# Mutating a minibinder against polyketide cyclase / dehydrase and lipid transport

The target is the polyketide cyclase / dehydrase and lipid transport protein from Mycobacteriales.

Target sequence: MATVDVSVTSDLTPERAWVLASDLKRFDEWLTIFGGWKSAVPSEIDVDTQVASLIKVKGFRNVIHWRVTRYDEPKEIELVGTGRGGVCIALSLRVEPAESGGSSFSVCADLFGGLLSTPVGHVVAKVIKGDVYRSVCNLAELR

Starting binder sequence: SPSERERERRFRRLLREFRREAREAGFSEEAIRRAVRRMERMRRRGVDLEEIYVTGAFALMFDED

In silico complex, binder last:
């Protein structure tokens, strides 16, 4: 199992940061690998909410089917995703207050299943980390 | 050159590992051959070995865009 773990601070208040991070309809504005929703997108998120997104990386695409496994508003959302080729992802997004009066975005993605459960997964995680970092930086600057 | 011989040896090891892992993960020989041919083309164009490995993995796990 390979892990991507990124944290970025922002001058957004924790409340505003959570609204932005949890707004599924705005994902195309910050998530660099996002290729659109392939399912209905609900107005409210709960445990067991299911959505499907197109993920594009390095000229490749996979539709990931997500299920919300934890929804701790306004602090954390956890999801598990499955896609083609045995791809499995456990994803966590956290928003926390920062001492400066802003907030901190933290993203943790565990990559597993098929090839991702082999040493190949660590190389994939290393390459994807750049996209995740840029995405969270975009989110931290989103208004 | 010594650097090119080392890089070629690393590439051959990378391919052996890639094939073994892909077979264990249940990919067909046809899918593996297709991914390896892409990796070999990248090697001939001088692409970094890490990028080659990641691209091979994506070629198995994802669809081409």
């Amino acid at each position: 199992m390979a892990t991507v773990d990124v944290s970025v601070t922002s001058d957004l208040t924790p409340e505003r940061a959570w609204v932005l991070a949890s707004d599924l309809k705005r994902f195309d504005e910050w998530l660099t690998i996002f290729g659109g929703w392939k399912s209905a997108v609900p107005s409210e998120i709960d445990v067991d909410t299911q959505v499907a997104s197109l993920i594009k990386v390095k000229g490749f695409r996979n539709v990931i089917h997500w299920r919300v496994t934890r929804y701790d508003e306004p602090k954390e959302i956890e999801l598990v995703g499955t896609g083609r080729g045995g791809v499995c992802i456990a994803l966590s997004l956290r928003v926390e207050p920062a001492e400066s009066g802003g907030s901190s975005f933290s993203v943790c993605a565990d990559l597993f299943g098929g090839l991702l459960s082999t040493p190949v997964g660590h190389v994939v995680a290393k390459v994807i980390k750049g996209d995740v970092y840029r995405s969270v930086c975009n989110l931290a600057e989103l208004r | 050159s010594p650097s090119e011989r080392e890089r070629e040896r690393r590439f051959r090891r990378l391919l052996r590992e890639f094939r073994r892992e892909a077979r264990e993960a249940g990919f067909s020989e046809e899918a593996i051959r297709r991914a390896v041919r892409r990796m070999e083309r990248m090697r001939r164009r001088g692409v970094d070995l890490e990028e080659i490995y990641v691209t091979g993995a994506f070629a198995l796990m994802f669809d081409e865009d």

Structures and binding changes alike are computed predictions, not lab measurements.

## Mutant 1

Should E21M/M61N/E64Y bind the target worse than the starting design?

Yes, it is predicted to bind far worse. In the starting binder, Glu21 meets target Thr118 and Val120, Glu64 meets target Phe60, and Met61 nestles against target Val87, Leu115 and Leu116. The mutant cannot be placed reliably. Polar asparagine may suit Met61's greasy site poorly, but no single mutation can be blamed.

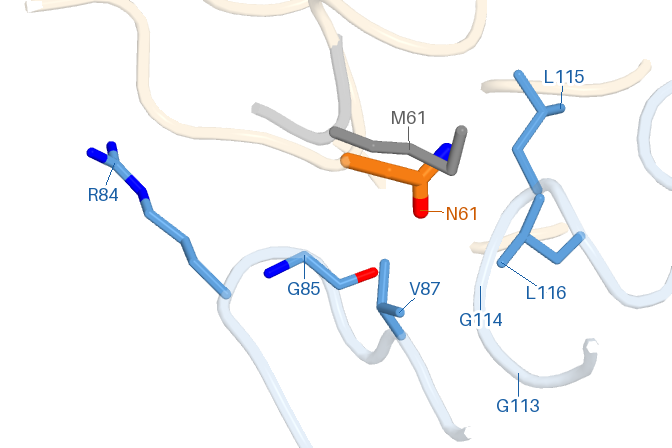
M61N near target Val87, Leu115 and Leu116, with the old side chain gray, the new one orange and target residues blue. Here and below, any dashes link polar atoms that lie close in one sampled model; only those that persist from model to model count as bonds in the text.

## Mutant 2

What does L60K do to the binder's affinity?

It sharply lowers predicted affinity. Leu60, on the binder's third helix, rests against target Leu115, and with lysine there no dependable bound arrangement emerges. A charge is probably costly in this hydrophobic contact.

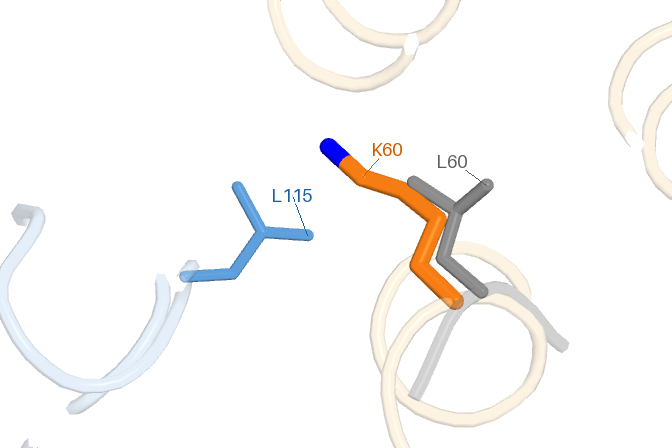
L60K beside target Leu115.

## Mutant 3

What is the verdict on A22S: tighter, looser or the same?

About the same, by prediction. Either side chain at this first-helix position only grazes target Leu115, which may be why a hydroxyl is tolerated, even though binder Val54 loses target Lys58 and binder Phe58 loses target Ile128. The starting design remains the running best.

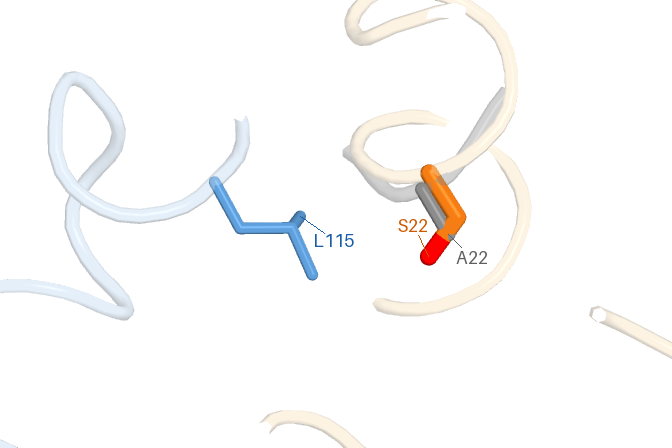
A22S beside target Leu115.

## Mutant 4

True or false: E21H binds less tightly than the running best?

False; it is predicted to bind more tightly. On the binder's first helix, histidine keeps glutamate's contacts with target Thr118 and Val120 and adds neighboring Pro119, although binder Phe27 loses target Leu115. A mostly neutral ring plausibly suits this uncharged patch better than a carboxylate. E21H is carried forward.

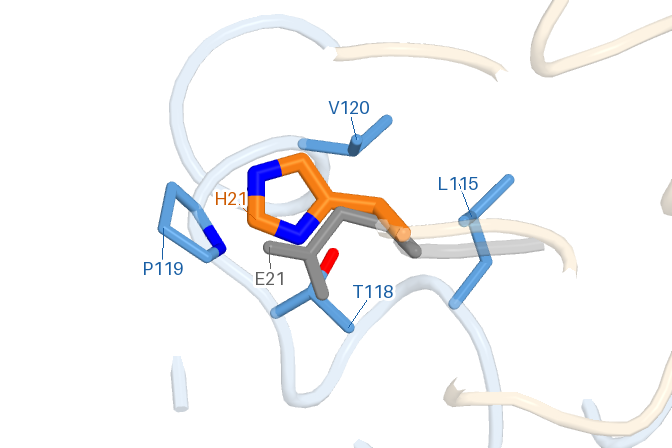
E21H with target Leu115, Thr118, Pro119 and Val120.

## Mutant 5

Is A57E bad news for binding?

Yes, predicted binding suffers. Ala57, on the binder's third helix, lies just within reach of target Leu115, Val120 and Val124. Glutamate presses against Val120, bringing charge to a hydrophobic surface. Despite gains elsewhere, binder Tyr53 loses target Val120 and Val123, and binder Val54 also loses Val123, suggesting that the larger side chain displaces its neighbors.

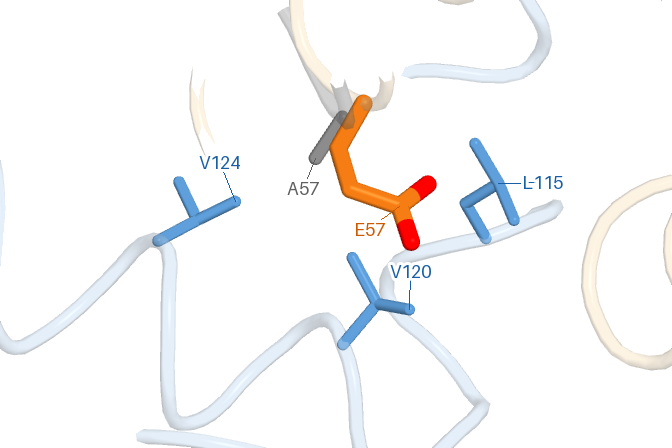
A57E with target Leu115, Val120 and Val124.

## Mutant 6

Should A57M bind worse than the running best?

Yes, it is expected to bind worse. Methionine reaches target Leu115 and Val120, a reasonable chemical match. However, binder His21 loses target Thr118 and Pro119, and binder Tyr53 loses target Val123. Since charged and hydrophobic replacements both fare worse, size is the likelier problem at binder position 57.

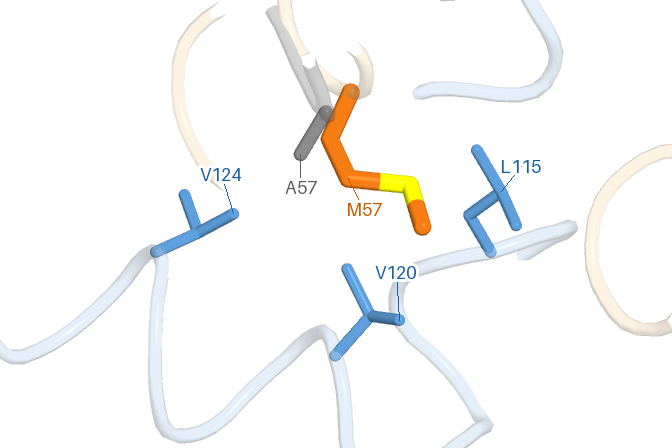
A57M with target Leu115, Val120 and Val124.

## Mutant 7

What does L60F/E64M do to affinity?

It greatly lowers predicted affinity, and the binder's placement becomes uncertain. Beforehand, binder Leu60 contacts target Leu115, while Glu64 in the binder's tail only skims target Gly59, Phe60 and Arg61. A rigid ring may not fit where leucine does, though neither mutation is tested alone.

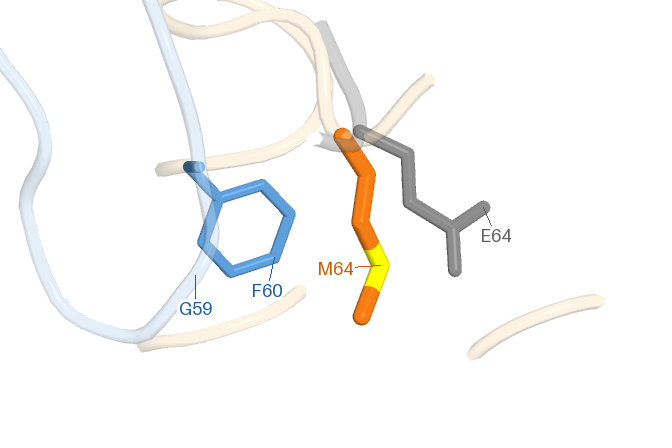
E64M near target Gly59 and Phe60.

## Mutant 8

Does E50M/L60A make binding tighter, looser or the same?

Much looser, as modelled. On the binder's third helix, Met50 trades a salt bridge to target Lys126 for contact with target Val123, and Ala60 scarcely reaches target Leu115, which leucine contacts well. Either the lost charge pair or the thinner hydrophobic contact could be responsible.

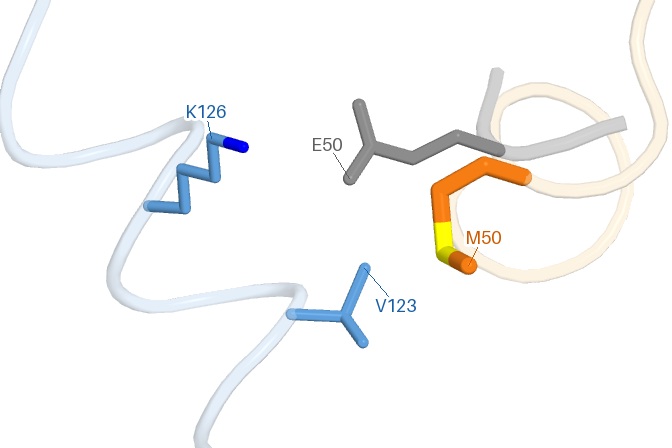
E50M with target Val123 and Lys126.

## Mutant 9

True or false: F18L/R38Y binds less tightly than the running best?

False; predicted binding is tighter. On the binder's first helix, Leu18 reaches target Val120, whereas phenylalanine has no consistent contact. On its second, Tyr38 keeps arginine's contact with target Phe60, perhaps with better aromatic pairing. Binder Met61 also gains a backbone hydrogen bond to target Arg84. Both mutations are carried forward, their separate effects unknown.

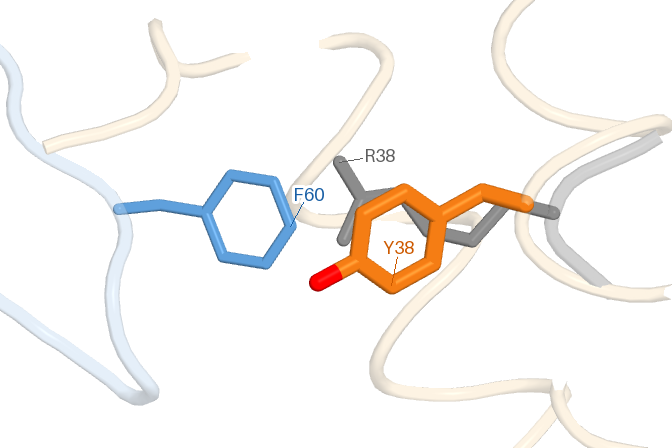
R38Y beside target Phe60.

## Mutant 10

Does E17L spell trouble for binding?

No, the prediction is neutral. Neither glutamate nor leucine at this first-helix position engages the target consistently, which probably explains the indifference. Binder Tyr53 loses target Val120 without evident cost, and the running best is unchanged.

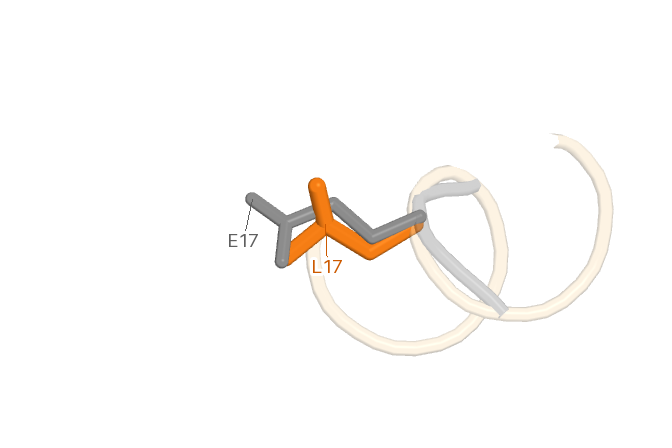
E17L, with no target residue close enough to be drawn.

## Mutant 11

Should we expect A59W to bind worse than the running best?

Yes, predicted binding is worse. Ala59, on the binder's third helix, already touches target Phe60, and tryptophan touches the same residue without finding new partners. The contacts do not explain the decline, though crowding is possible.

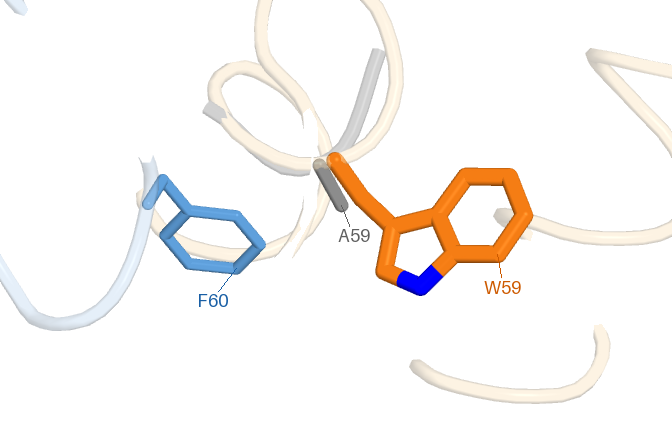
A59W beside target Phe60.

## Mutant 12

How does L18F/V54M/F58Y affect affinity?

Predicted affinity falls steeply, with no trustworthy bound structure. In the running best, binder Leu18 meets target Val120, and binder Val54 meets target Lys58, Val123 and Val127. Binder Phe58 sits among target Val57, Lys58, Phe60, Val124 and Ile128. A hydroxyl in that largely nonpolar pocket could be costly, as could extra length at binder position 54 or undoing F18L.

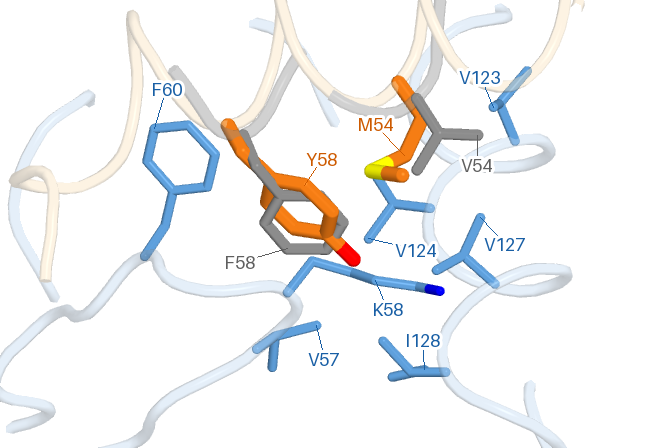
F58Y and V54M with target Val57, Lys58, Phe60, Val123, Val124, Val127 and Ile128.

## Mutant 13

What is the call on E50D/V54A: tighter, looser or the same?

Tighter, by prediction. Both mutations shorten side chains on the binder's third helix. Asp50 preserves the salt bridge to target Lys126, while Ala54 keeps target Val127 but gives up Lys58 and Val123. Binder Glu51 also loses its salt bridge to target Lys58, so the contacts do not account for the gain. Both mutations are carried forward.

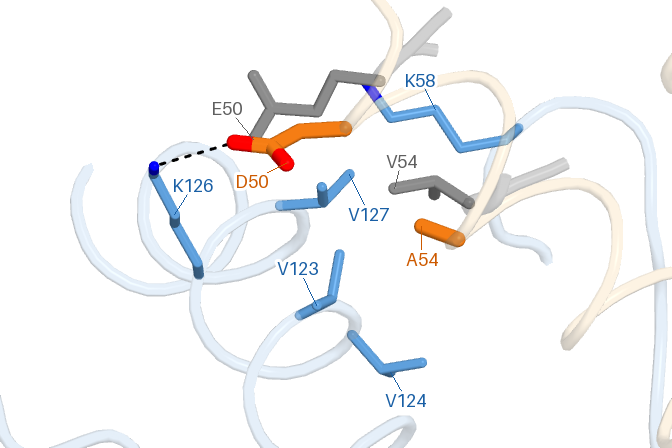
V54A and E50D with target Lys58, Val123, Val124, Lys126 and Val127.

## Mutant 14

True or false: F27S/F62Q binds less tightly than the running best?

True; it is predicted to bind far less tightly. Both positions lie in binder loops. Ser27 loses phenylalanine's contact with target Gly85. Binder Phe62 spans target Phe60, Arg61, Asn62 and Val87, with a backbone hydrogen bond to Arg84, but glutamine retains only Phe60. Binder Asp65 also loses its salt bridge to target Lys56, suggesting a loosened tail, though either mutation may contribute.

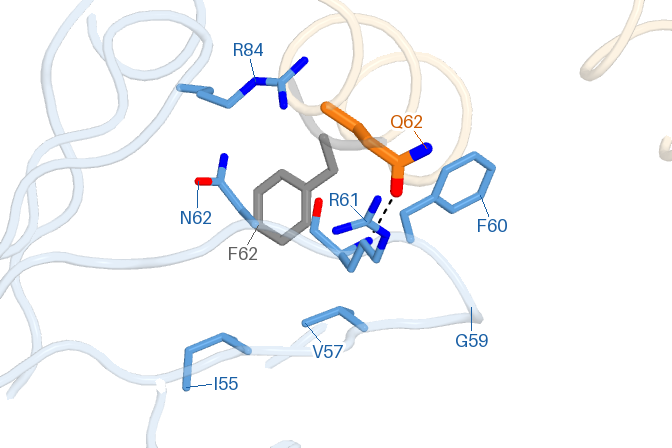
F62Q with target residues including Phe60, Arg61, Asn62 and Arg84.

## Mutant 15

Is Y53M/A57L bad news for binding?

Yes, modelled binding weakens. Binder Met53 keeps tyrosine's contacts with target Val120 and Val123, and binder Leu57 engages target Val120 and Val124, which alanine only brushes. Meanwhile, binder Leu18 loses target Val120 and binder Ala25 loses target Gly114. This fits bulk at position 57 displacing the binder's first helix, although Y53M may share the blame.

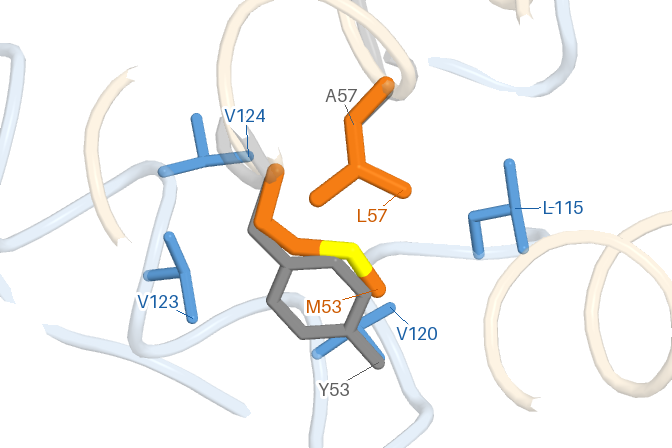
A57L and Y53M with target Leu115, Val120, Val123 and Val124.

## Mutant 16

Should E17L/A25K/F27Y bind worse than the running best?

No, it is expected to bind about the same. Binder Leu17 finds no lasting partner, binder Lys25 keeps alanine's contact with target Gly114, and the ring at binder position 27 switches from target Gly85 to Leu115. Binder Ala54 gains target Val124 while binder Leu18 loses target Val120, perhaps an even trade. These mutations are not kept.

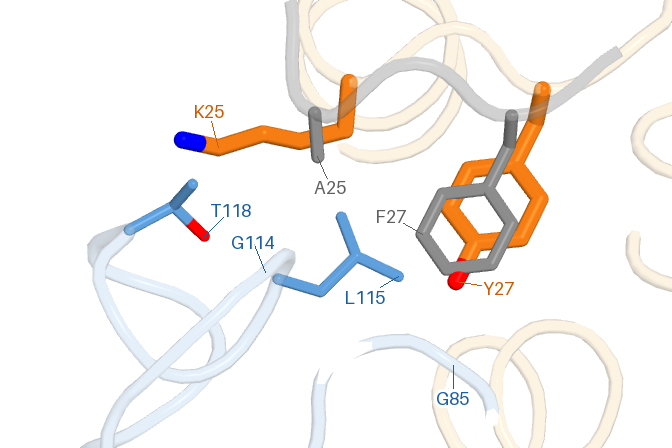
A25K and F27Y with target Gly85, Gly114, Leu115 and Thr118.

## Mutant 17

What does A31R/Y53L/D63E do to affinity?

It raises predicted affinity. Position 31, on the binder's second helix, has no stable target contact before or after. Binder Leu53 keeps target Val123 but drops Val120. Binder Glu63 retains aspartate's backbone hydrogen bond with target Arg61 and salt bridge with target Arg84.

Elsewhere, binder Leu18 gains target Leu115, while binder His21 loses target Pro119 and binder Phe62 loses its hydrogen bond to target Arg84. These shifts offer no clear explanation, and all three mutations are carried forward.

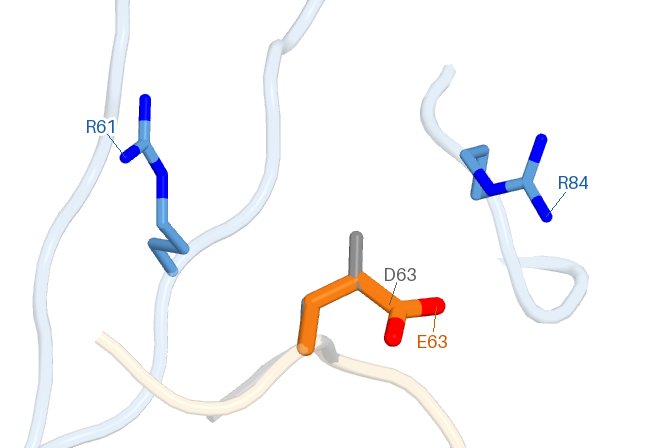
D63E with target Arg61 and Arg84.

## The overall best design

Mutant 17 is the overall best. It carries F18L/E21H/A31R/R38Y/E50D/Y53L/V54A/D63E and is predicted to bind far better than the start, with a confidently modelled interface.

Final binder sequence: SPSERERERRFRRLLRELRRHAREAGFSEERIRRAVRYMERMRRRGVDLDEILATGAFALMFEED

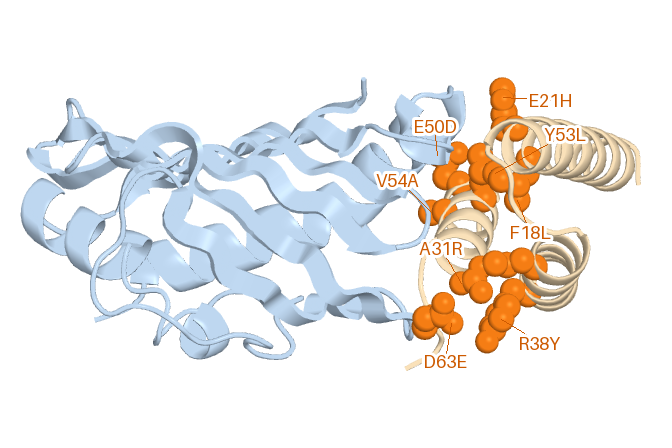
The final complex, with the target pale blue, the binder pale orange and side chains that differ from the start as orange spheres.

## What this target wants from a binder

The predictions favor a hydrophobic center. Binder Phe58 sits between the target's strand and helix residues, binder Leu18, Leu60 and Met61 gather around target Leu115, and binder Tyr38 and Phe62 bring aromatic rings to target Phe60. Histidine is favored over glutamate at binder position 21, the only gain traced to a single mutation. Small side chains are favored at binder positions 57 and 59, and possibly 54.

Around this center, the favored design pairs acids with bases: binder Asp50, Glu51, Glu63 and Asp65 meet target Lys126, Lys58, Arg84 and Lys56, respectively. The binder's tail also forms backbone hydrogen bonds with target Gly59 and Arg61.

The predictions argue against lysine at binder position 60 and bulk at 57 or 59. Less certainly, since these mutations come only in combinations, they discourage other replacements of binder Leu60, removing the acid at 50, and making Phe58, Met61 or Phe62 more polar.